Side-chain substitutions in a nanobody designed against RecR

The target is the bacterial recombination protein RecR.

Target sequence: MSWNYGARSCLICKDIKRDSSLICVVEDPADIYTFEKNSIFNGIYHVLGGLLSPLDGIGPEDINISTLINRLKTGDEIIIATNSSIEGETTSLYIAKLLGEKSINVTRLARGIPMGANLEYIDDATIQRAIEGRTAL

Starting nanobody, numbered sequentially along the chain: EVQLVESGGGVVQPGGSLRLSCAASGSTFGIRAMAWYRQAPGKQRELVALIFSNGNINSADSVKGRFTISRVNAKDTVYLQMNSLRPEDTALYYCYMKTGGSDGVRDYWGQGTLVTVSS

Folding the sequences together gives this model.
């Protein structure tokens, strides 16, 4: 197994009933649990295994970006679900730029969080709504 | 199951216009994308334009500003409006549809419609 919960070896990614043309891109395996616990997402996941960090010397070759690009086929959609940290935003923009001229629909989770709200107050229904309201990049 | 039927091809002079249509017959659930490809004599098939289910569009650089892809949501029909046609646009144009859903991912191709641009 090339990574603990990577797309190629996980049971979710092998489930033929799932829509393999819809890929949720997450930072680490724990994020999969957040989406799976309410059972409404029927796509598959890609785990990056980290985020780009120039200060820490973490570049694209150190995380699972090339495997993401190589698994995508014309007409697929990815949902970028990295966090809103500097590293998360840097990573999401890098991926979007790499795919900008490919035939891949690049989208991001909708921001349903009230301005100024502490993320600790976010309930499962709000996360579910954010997923359902995702928009194209 | 699903069949894609193209129409609208023909012979046109340089600078002219054509509108291609592609209708999907059968049960069409979970459409991810619809697209037009083309294959010119002696060349490999290439993507011309693609429209995703959310309306995002991707077009080949060679046709930007001249060709417009569009979709009628109620009919599962995709169009390619081709303006300012050039001899190098001569090709067999194919409709393509990608679906996802509980039955997995499927790719569908039409039979093609010929576009000839010549004086």
């Amino acid at each position: 197994m090339s990574w603990n919960y990577g797309a190629r070896s996980c049971l979710i990614c092998k489930d033929i009933k799932r829509d393999s043309s819809l890929i949720c891109v997450v930072e680490d395996p724990a994020d999969i649990y957040t989406f799976e616990k309410n059972s409404i997402f029927n796509g598959i996941y890609h785990v990056l295994g980290g985020l780009l960090s120039p200060l820490d010397g973490i570049g694209p070759e150190d995380i699972n970006i090339s495997t993401l690009i190589n698994r995508l086929k014309t007409g697929d959609e990815i949902i970028i679900a990295t966090n809103s940290s500097i590293e998360g935003e840097t990573t999401s923009l890098y991926i979007a730029k790499l795919l900008g001229e490919k035939s891949i629909n690049v989208t991001r989770l909708a921001r349903g969080i009230p301005m100024g709200a502490n993320l600790e107050y976010i309930d499962d229904a709000t996360i579910q709504r954010a997923i359902e309201g995702r928009t194209a990049l | 199951e699903v069949q894609l039927v193209e129409s609208g091809g023909g012979v046109v002079q340089p600078g002219g216009s054509l509108r291609l249509s592609c209708a999907a017959s059968g049960s069409t659930f979970g459409i991810r994308a619809m697209a037009w490809y083309r294959q010119a004599p002696g060349k490999q098939r290439e993507l011309v334009a693609l429209i995703f289910s959310n309306g995002n569009i991707n077009s080949a650089d060679s046709v930007k500003g001249r060709f417009t892809i569009s979709r009628v949501n109620a009919k599962d029909t995709v169009y390619l409006q081709m303006n300012s046609l050039r001899p190098e646009d001569t090709a067999l144009y194919y409709c393509y549809m990608k679906t996802g859903g509980s039955d997995g991912v499927r790719d569908y191709w039409g039979q093609g419609t010929l576009v000839t641009v010549s004086s």

All structures here, and all gains, losses and ties in binding, are computed rather than measured.

The first step, G101W in the binder's CDR3, leaves a predicted weaker binder. A flexible glycine becomes a bulky aromatic residue, but neither version can be placed reliably on the target, so contacts cannot explain the loss. The starting sequence remains the working design, the best so far and the basis for the next step.

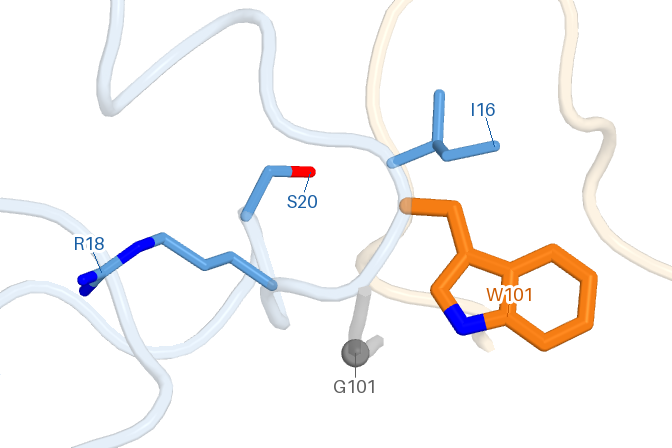
G101W near target I16, R18 and S20, with the old binder laid onto the new pose, the old residue gray, the new one orange and target residues blue. The close-ups each come from a single predicted structure, whose polar contacts are dashed; a bond that most other predictions lack is treated as absent in the text.

Versus the working design, F52Y+G101A is predicted to bind worse. The pair adds a hydroxyl to a CDR2 ring and a methyl group to CDR3. The binding geometry is still uncertain, and neither substitution can be singled out. Both are dropped.

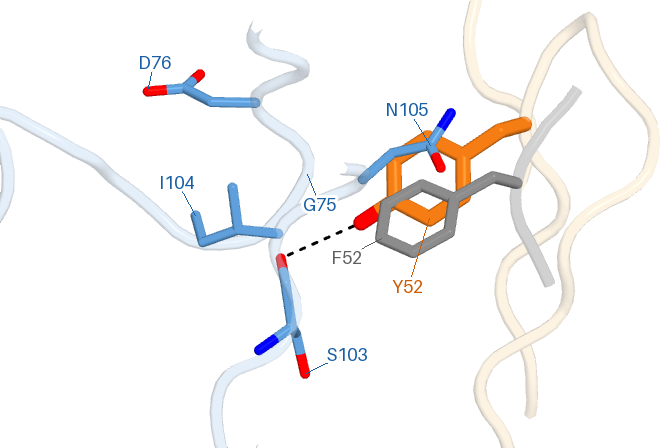
F52Y with target G75, D76, S103, I104 and N105.

The computed effect of N58Y+S102E on binding is an improvement. The binder now takes up a defined position, with Y58 in CDR2 lying against target E101, K102 and S103, and E102 in CDR3 grazing target K17 and N42. Tyrosine offers the target loop a broader surface than asparagine, and glutamate may suit the nearby lysine, though their shares cannot be separated. Both enter the working design.

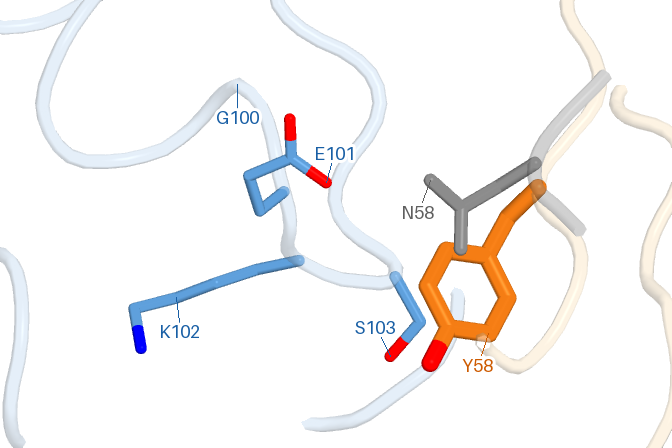
N58Y beside the target segment from G100 to S103.

E102H+V105S, in CDR3, gives a binder expected to be weaker. It removes the negative charge near target K17 and puts a small polar group in place of the valine that rests on target D19, S20 and S21. Either loss could explain why the variant no longer has a reliable placement. The working design is unchanged.

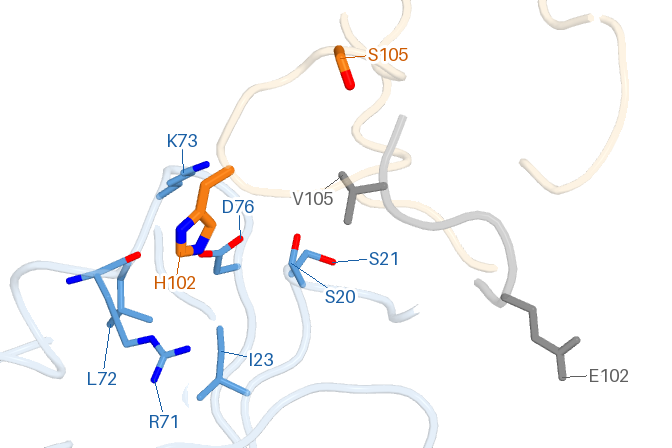
E102H+V105S laid onto the earlier design's pose, with target residues including S20, S21, K73 and D76.

Compared with the working design, D103G is modelled to bind about equally well. The binder's aspartate only brushes target I16 and K17, whereas glycine makes a backbone-to-backbone hydrogen bond with K17. Elsewhere, binder K64 loses its salt bridge to target E101, which may offset the gain. The substitution is not adopted at this step.

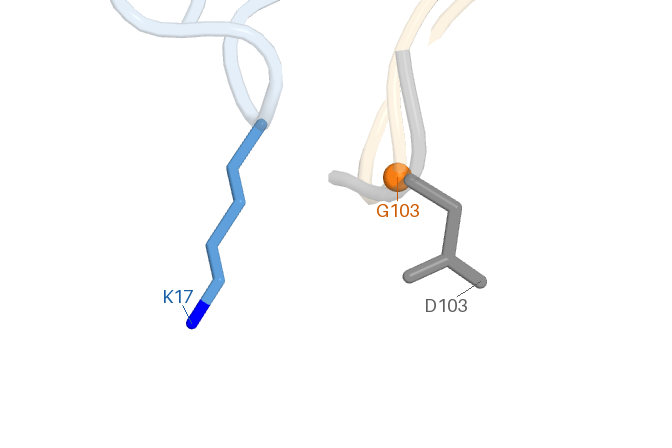
D103G beside target K17.

The predicted effect of V105P is roughly neutral. Valine meets target D19, S20 and S21, while proline keeps only S21. Its ring restricts the CDR3 backbone, which might compensate for the smaller contact. The working design keeps valine at this step.

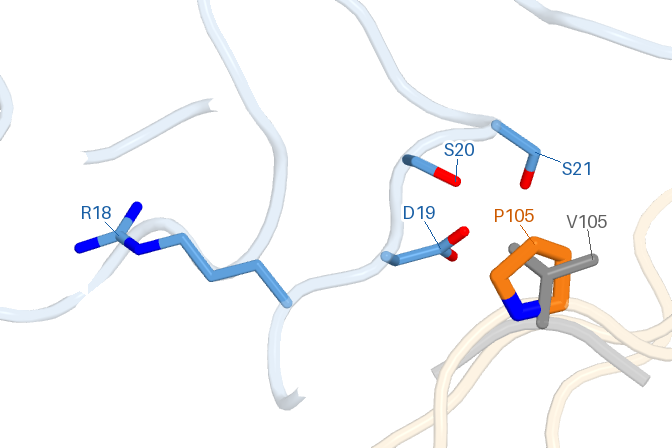
V105P with target R18, D19, S20 and S21.

G101Q+D103Q leaves a binder predicted to be about as good. Binder residue 101 keeps its backbone hydrogen bond to target N42, and residue 103 still only skims target K17, so neither new amide appears to add much. A like-charge approach between binder D61 and target E101 disappears without evident net benefit. The pair is set aside.

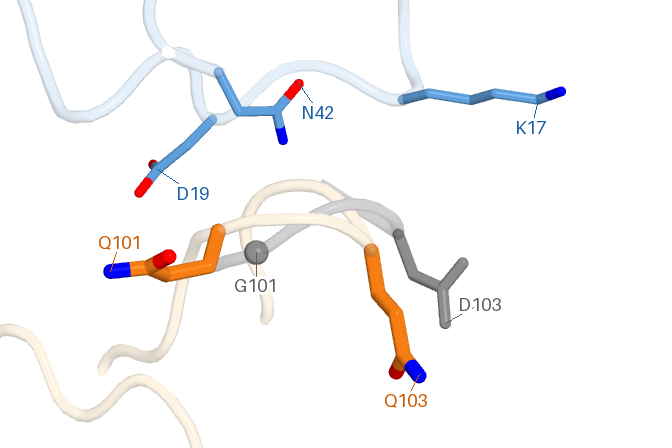
G101Q+D103Q with target K17, D19 and N42.

Against the working design, N56K in CDR2 is computed to bind about equally well. It trades a hydrogen bond to target N105 for one to the backbone of target I104. Binder F52 gains contact with target S103, and binder D61 no longer sits close to target E101. The position seems to accept either polar side chain, and asparagine stays.

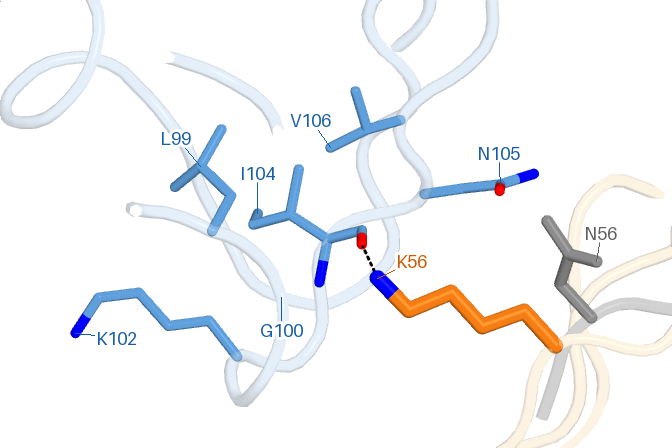
N56K among target residues including K102, I104, N105 and V106.

The effect of L50M in CDR2 is a predicted improvement. Leucine hardly reaches target T74 and G75, but methionine settles against both. Its longer, unbranched chain probably fits better against this loop, where the target's glycine allows a close approach to the backbone. M50 is carried forward.

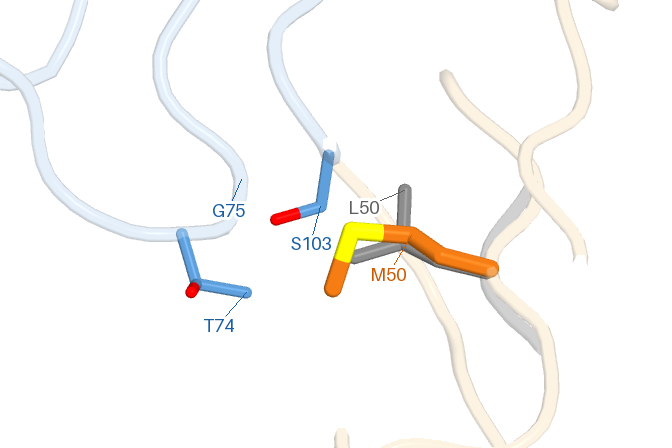
L50M with target T74, G75 and S103.

G101E+G104F yields a weaker binder in the prediction. The backbone of binder G101 forms hydrogen bonds to target D19 and N42, whereas glutamate merely grazes D19, itself an acid. Binder G104 lightly touches target I16, K17 and R18, but phenylalanine finds no lasting partner. Binder E102 picks up a backbone hydrogen bond to target N42, while binder V105 loses target S20. Replacing both glycines may reshape CDR3 unfavorably, and the pair is discarded.

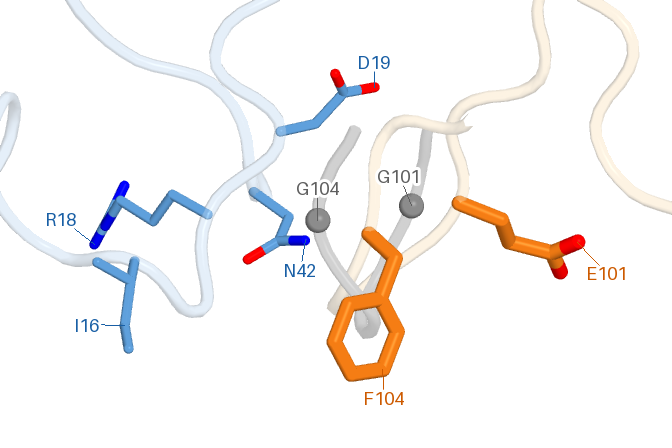
G101E+G104F with target I16, R18, D19 and N42.

Versus the working design, D103G+V105P is predicted to bind better. As before, glycine exchanges slight contacts for a backbone hydrogen bond with target K17, and proline narrows the valine's contact to target S21. Binder G101 loses its bond to target N42. Each substitution was about neutral alone, so a flexible residue and a rigid one may cooperate in shaping the loop, although those earlier steps also lacked M50. Both join the working design.

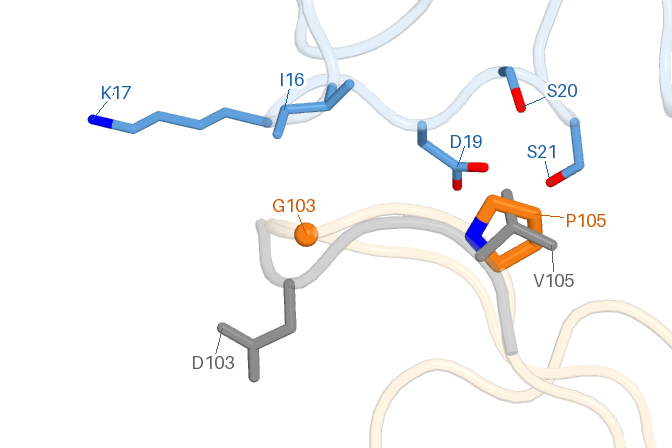
D103G+V105P with target I16, K17, D19, S20 and S21.

The computed effect of M50Q is a large reduction in binding. Methionine lies against target T74 and G75, whereas the glutamine variant has no dependable placement. The side chains are similar in length, which suggests that this site needs nonpolar character as well as reach. Methionine stays.

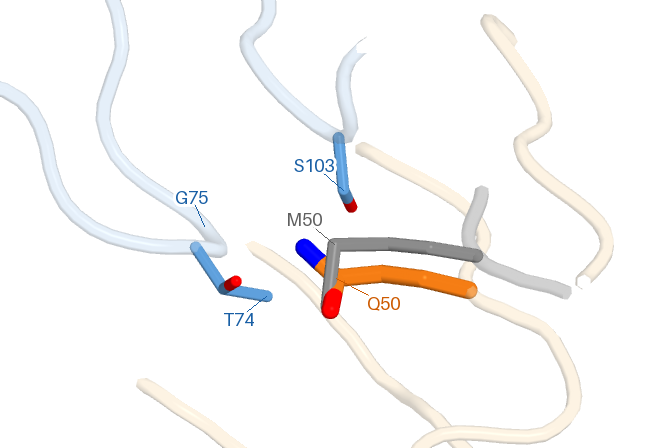
M50Q with target T74, G75 and S103.

G101S+E102S leaves a predicted weaker binder. The backbone hydrogen bond from binder G101 to target D19 goes, as do the light contacts of binder E102 with target K17 and N42. Both serines only brush the target around I16 and R18. Binder P105 also loses target S21, although binder N56 gains packing against target N105. CDR3 appears less well seated, and neither serine is kept.

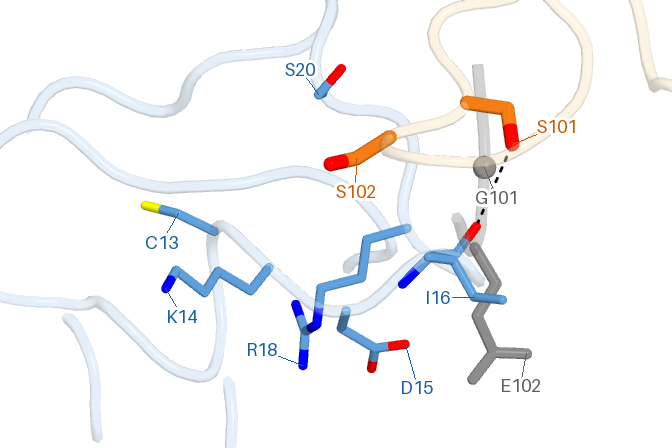
G101S+E102S, with the old binder laid onto the new pose, near target residues including I16, R18 and S20.

Relative to the working design, P105R is expected to bind worse. Where proline touches target S21, arginine lies along S20, S21 and K73, hydrogen-bonds to the S20 backbone and forms a salt bridge with D76. However, it brings its positive charge close to target K73, and binder R32 loses its salt bridge to target E77. These costs, perhaps with the loss of rigidity, seem to outweigh the added contacts. Proline is retained.

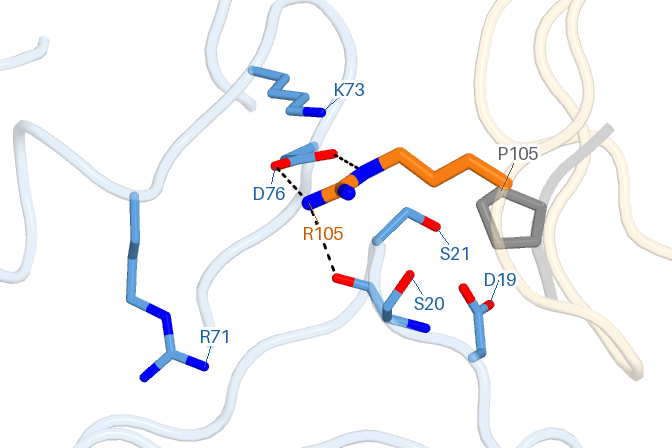
P105R among target residues including S20, S21, K73 and D76.

The modelled effect of M50L+F52L is a large drop in binding. M50 covers target T74 and G75, and F52 spans target G75, I104 and N105. With leucine at both positions, the binder cannot be positioned with confidence. Earlier designs held a defined position with L50, so loss of the aromatic ring probably contributes, but F52L is not tested alone. Both are rejected.

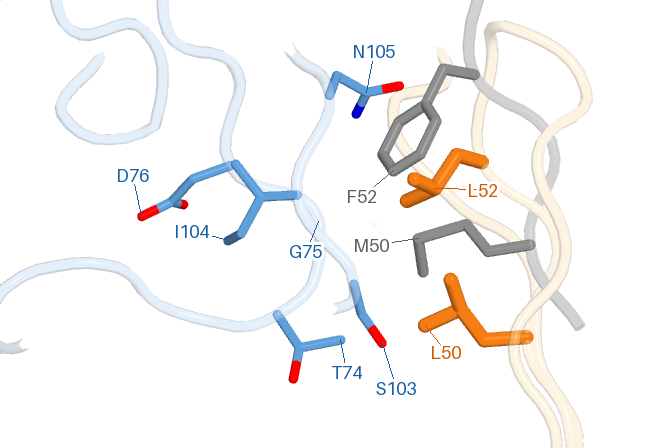
M50L+F52L with target residues including T74, G75, I104 and N105.

D107E in CDR3 makes for a predicted stronger binder. The charge is preserved and the side chain grows by one methylene group. Neither residue has a persistent contact with the target, so the contacts do not explain the gain. E107 enters the working design.

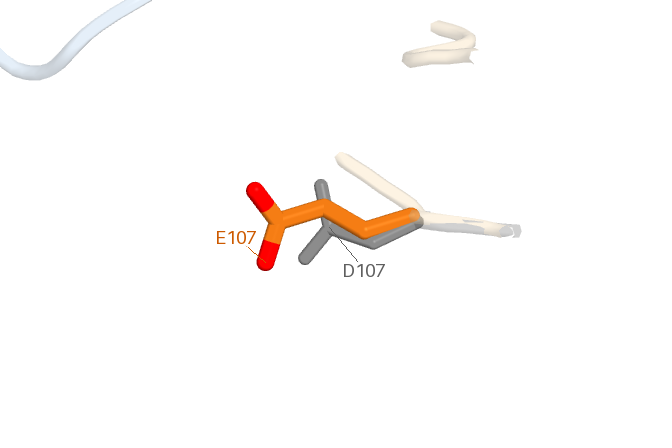
D107E, with no target residue near enough to be drawn.

Versus the working design, N54E+G103N is computed to bind worse. Binder residue 54, in CDR2, keeps its hydrogen bond to target N105 but now places a negative charge near target E77. Binder residue 103 keeps its backbone bond with target K17. Elsewhere, binder G104 gains a backbone bond with target R18, and binder Y58 loses contact with target E101. Repulsion is a plausible cause, though the substitutions are not separated, and neither is kept.

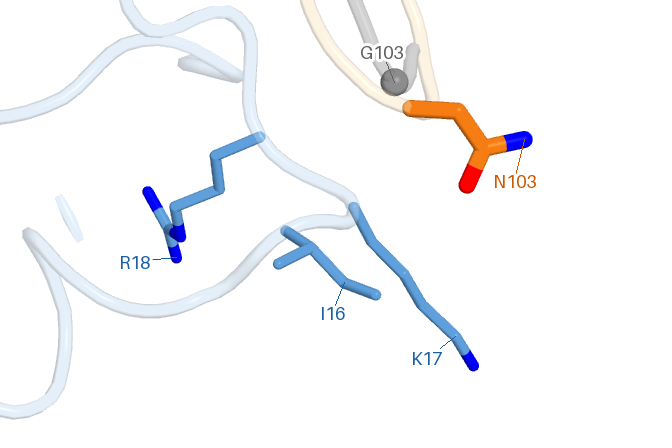
G103N with target I16, K17 and R18.

The best design overall carries L50M+N58Y+S102E+D103G+V105P+D107E. It is predicted to bind far better than the starting nanobody, with moderate confidence in the modelled interface.

Final sequence: EVQLVESGGGVVQPGGSLRLSCAASGSTFGIRAMAWYRQAPGKQRELVAMIFSNGNIYSADSVKGRFTISRVNAKDTVYLQMNSLRPEDTALYYCYMKTGGEGGPREYWGQGTLVTVSS

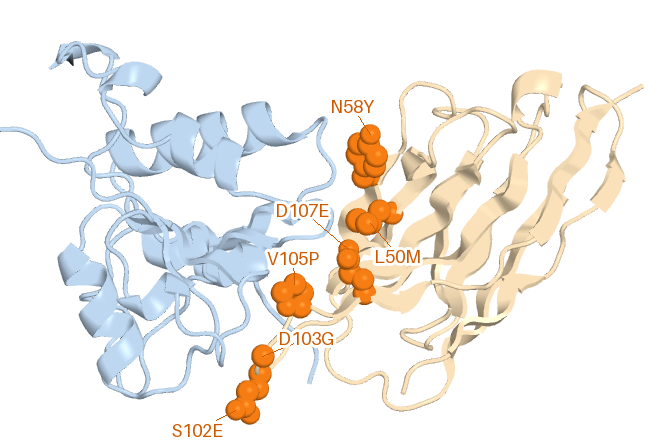
The whole final complex, with the target pale blue, the binder pale orange and side chains that differ from the start as orange spheres.

Against this target, the predictions favor nonpolar and aromatic side chains in CDR2: methionine at 50 against target T74 and G75, phenylalanine at 52 across target G75, I104 and N105, and tyrosine at 58 along target E101 to S103. Beside them, binder N54 and N56 hydrogen-bond to target N105, and lysine is tolerated at 56. Two basic residues, never varied, meet the target's acids: binder R32 pairs with D19 and E77, and binder K98 with D76.

In CDR3, the predictions favor a loop that meets target K17 to S21 largely through its backbone. Glycines at binder positions 101, 103 and 104 supply hydrogen bonds, glutamate at 102 rests against target K17, and proline at 105, helpful together with G103, lies on target S20 and S21. Glutamate is preferred to aspartate at 107 for no evident reason. The clearest things to avoid are polar glutamine at 50, tryptophan at 101 and arginine at 105. Paired substitutions also argue, less directly, against losing the ring at 52, adding bulk at 104 or placing an acid at 54 near target E77.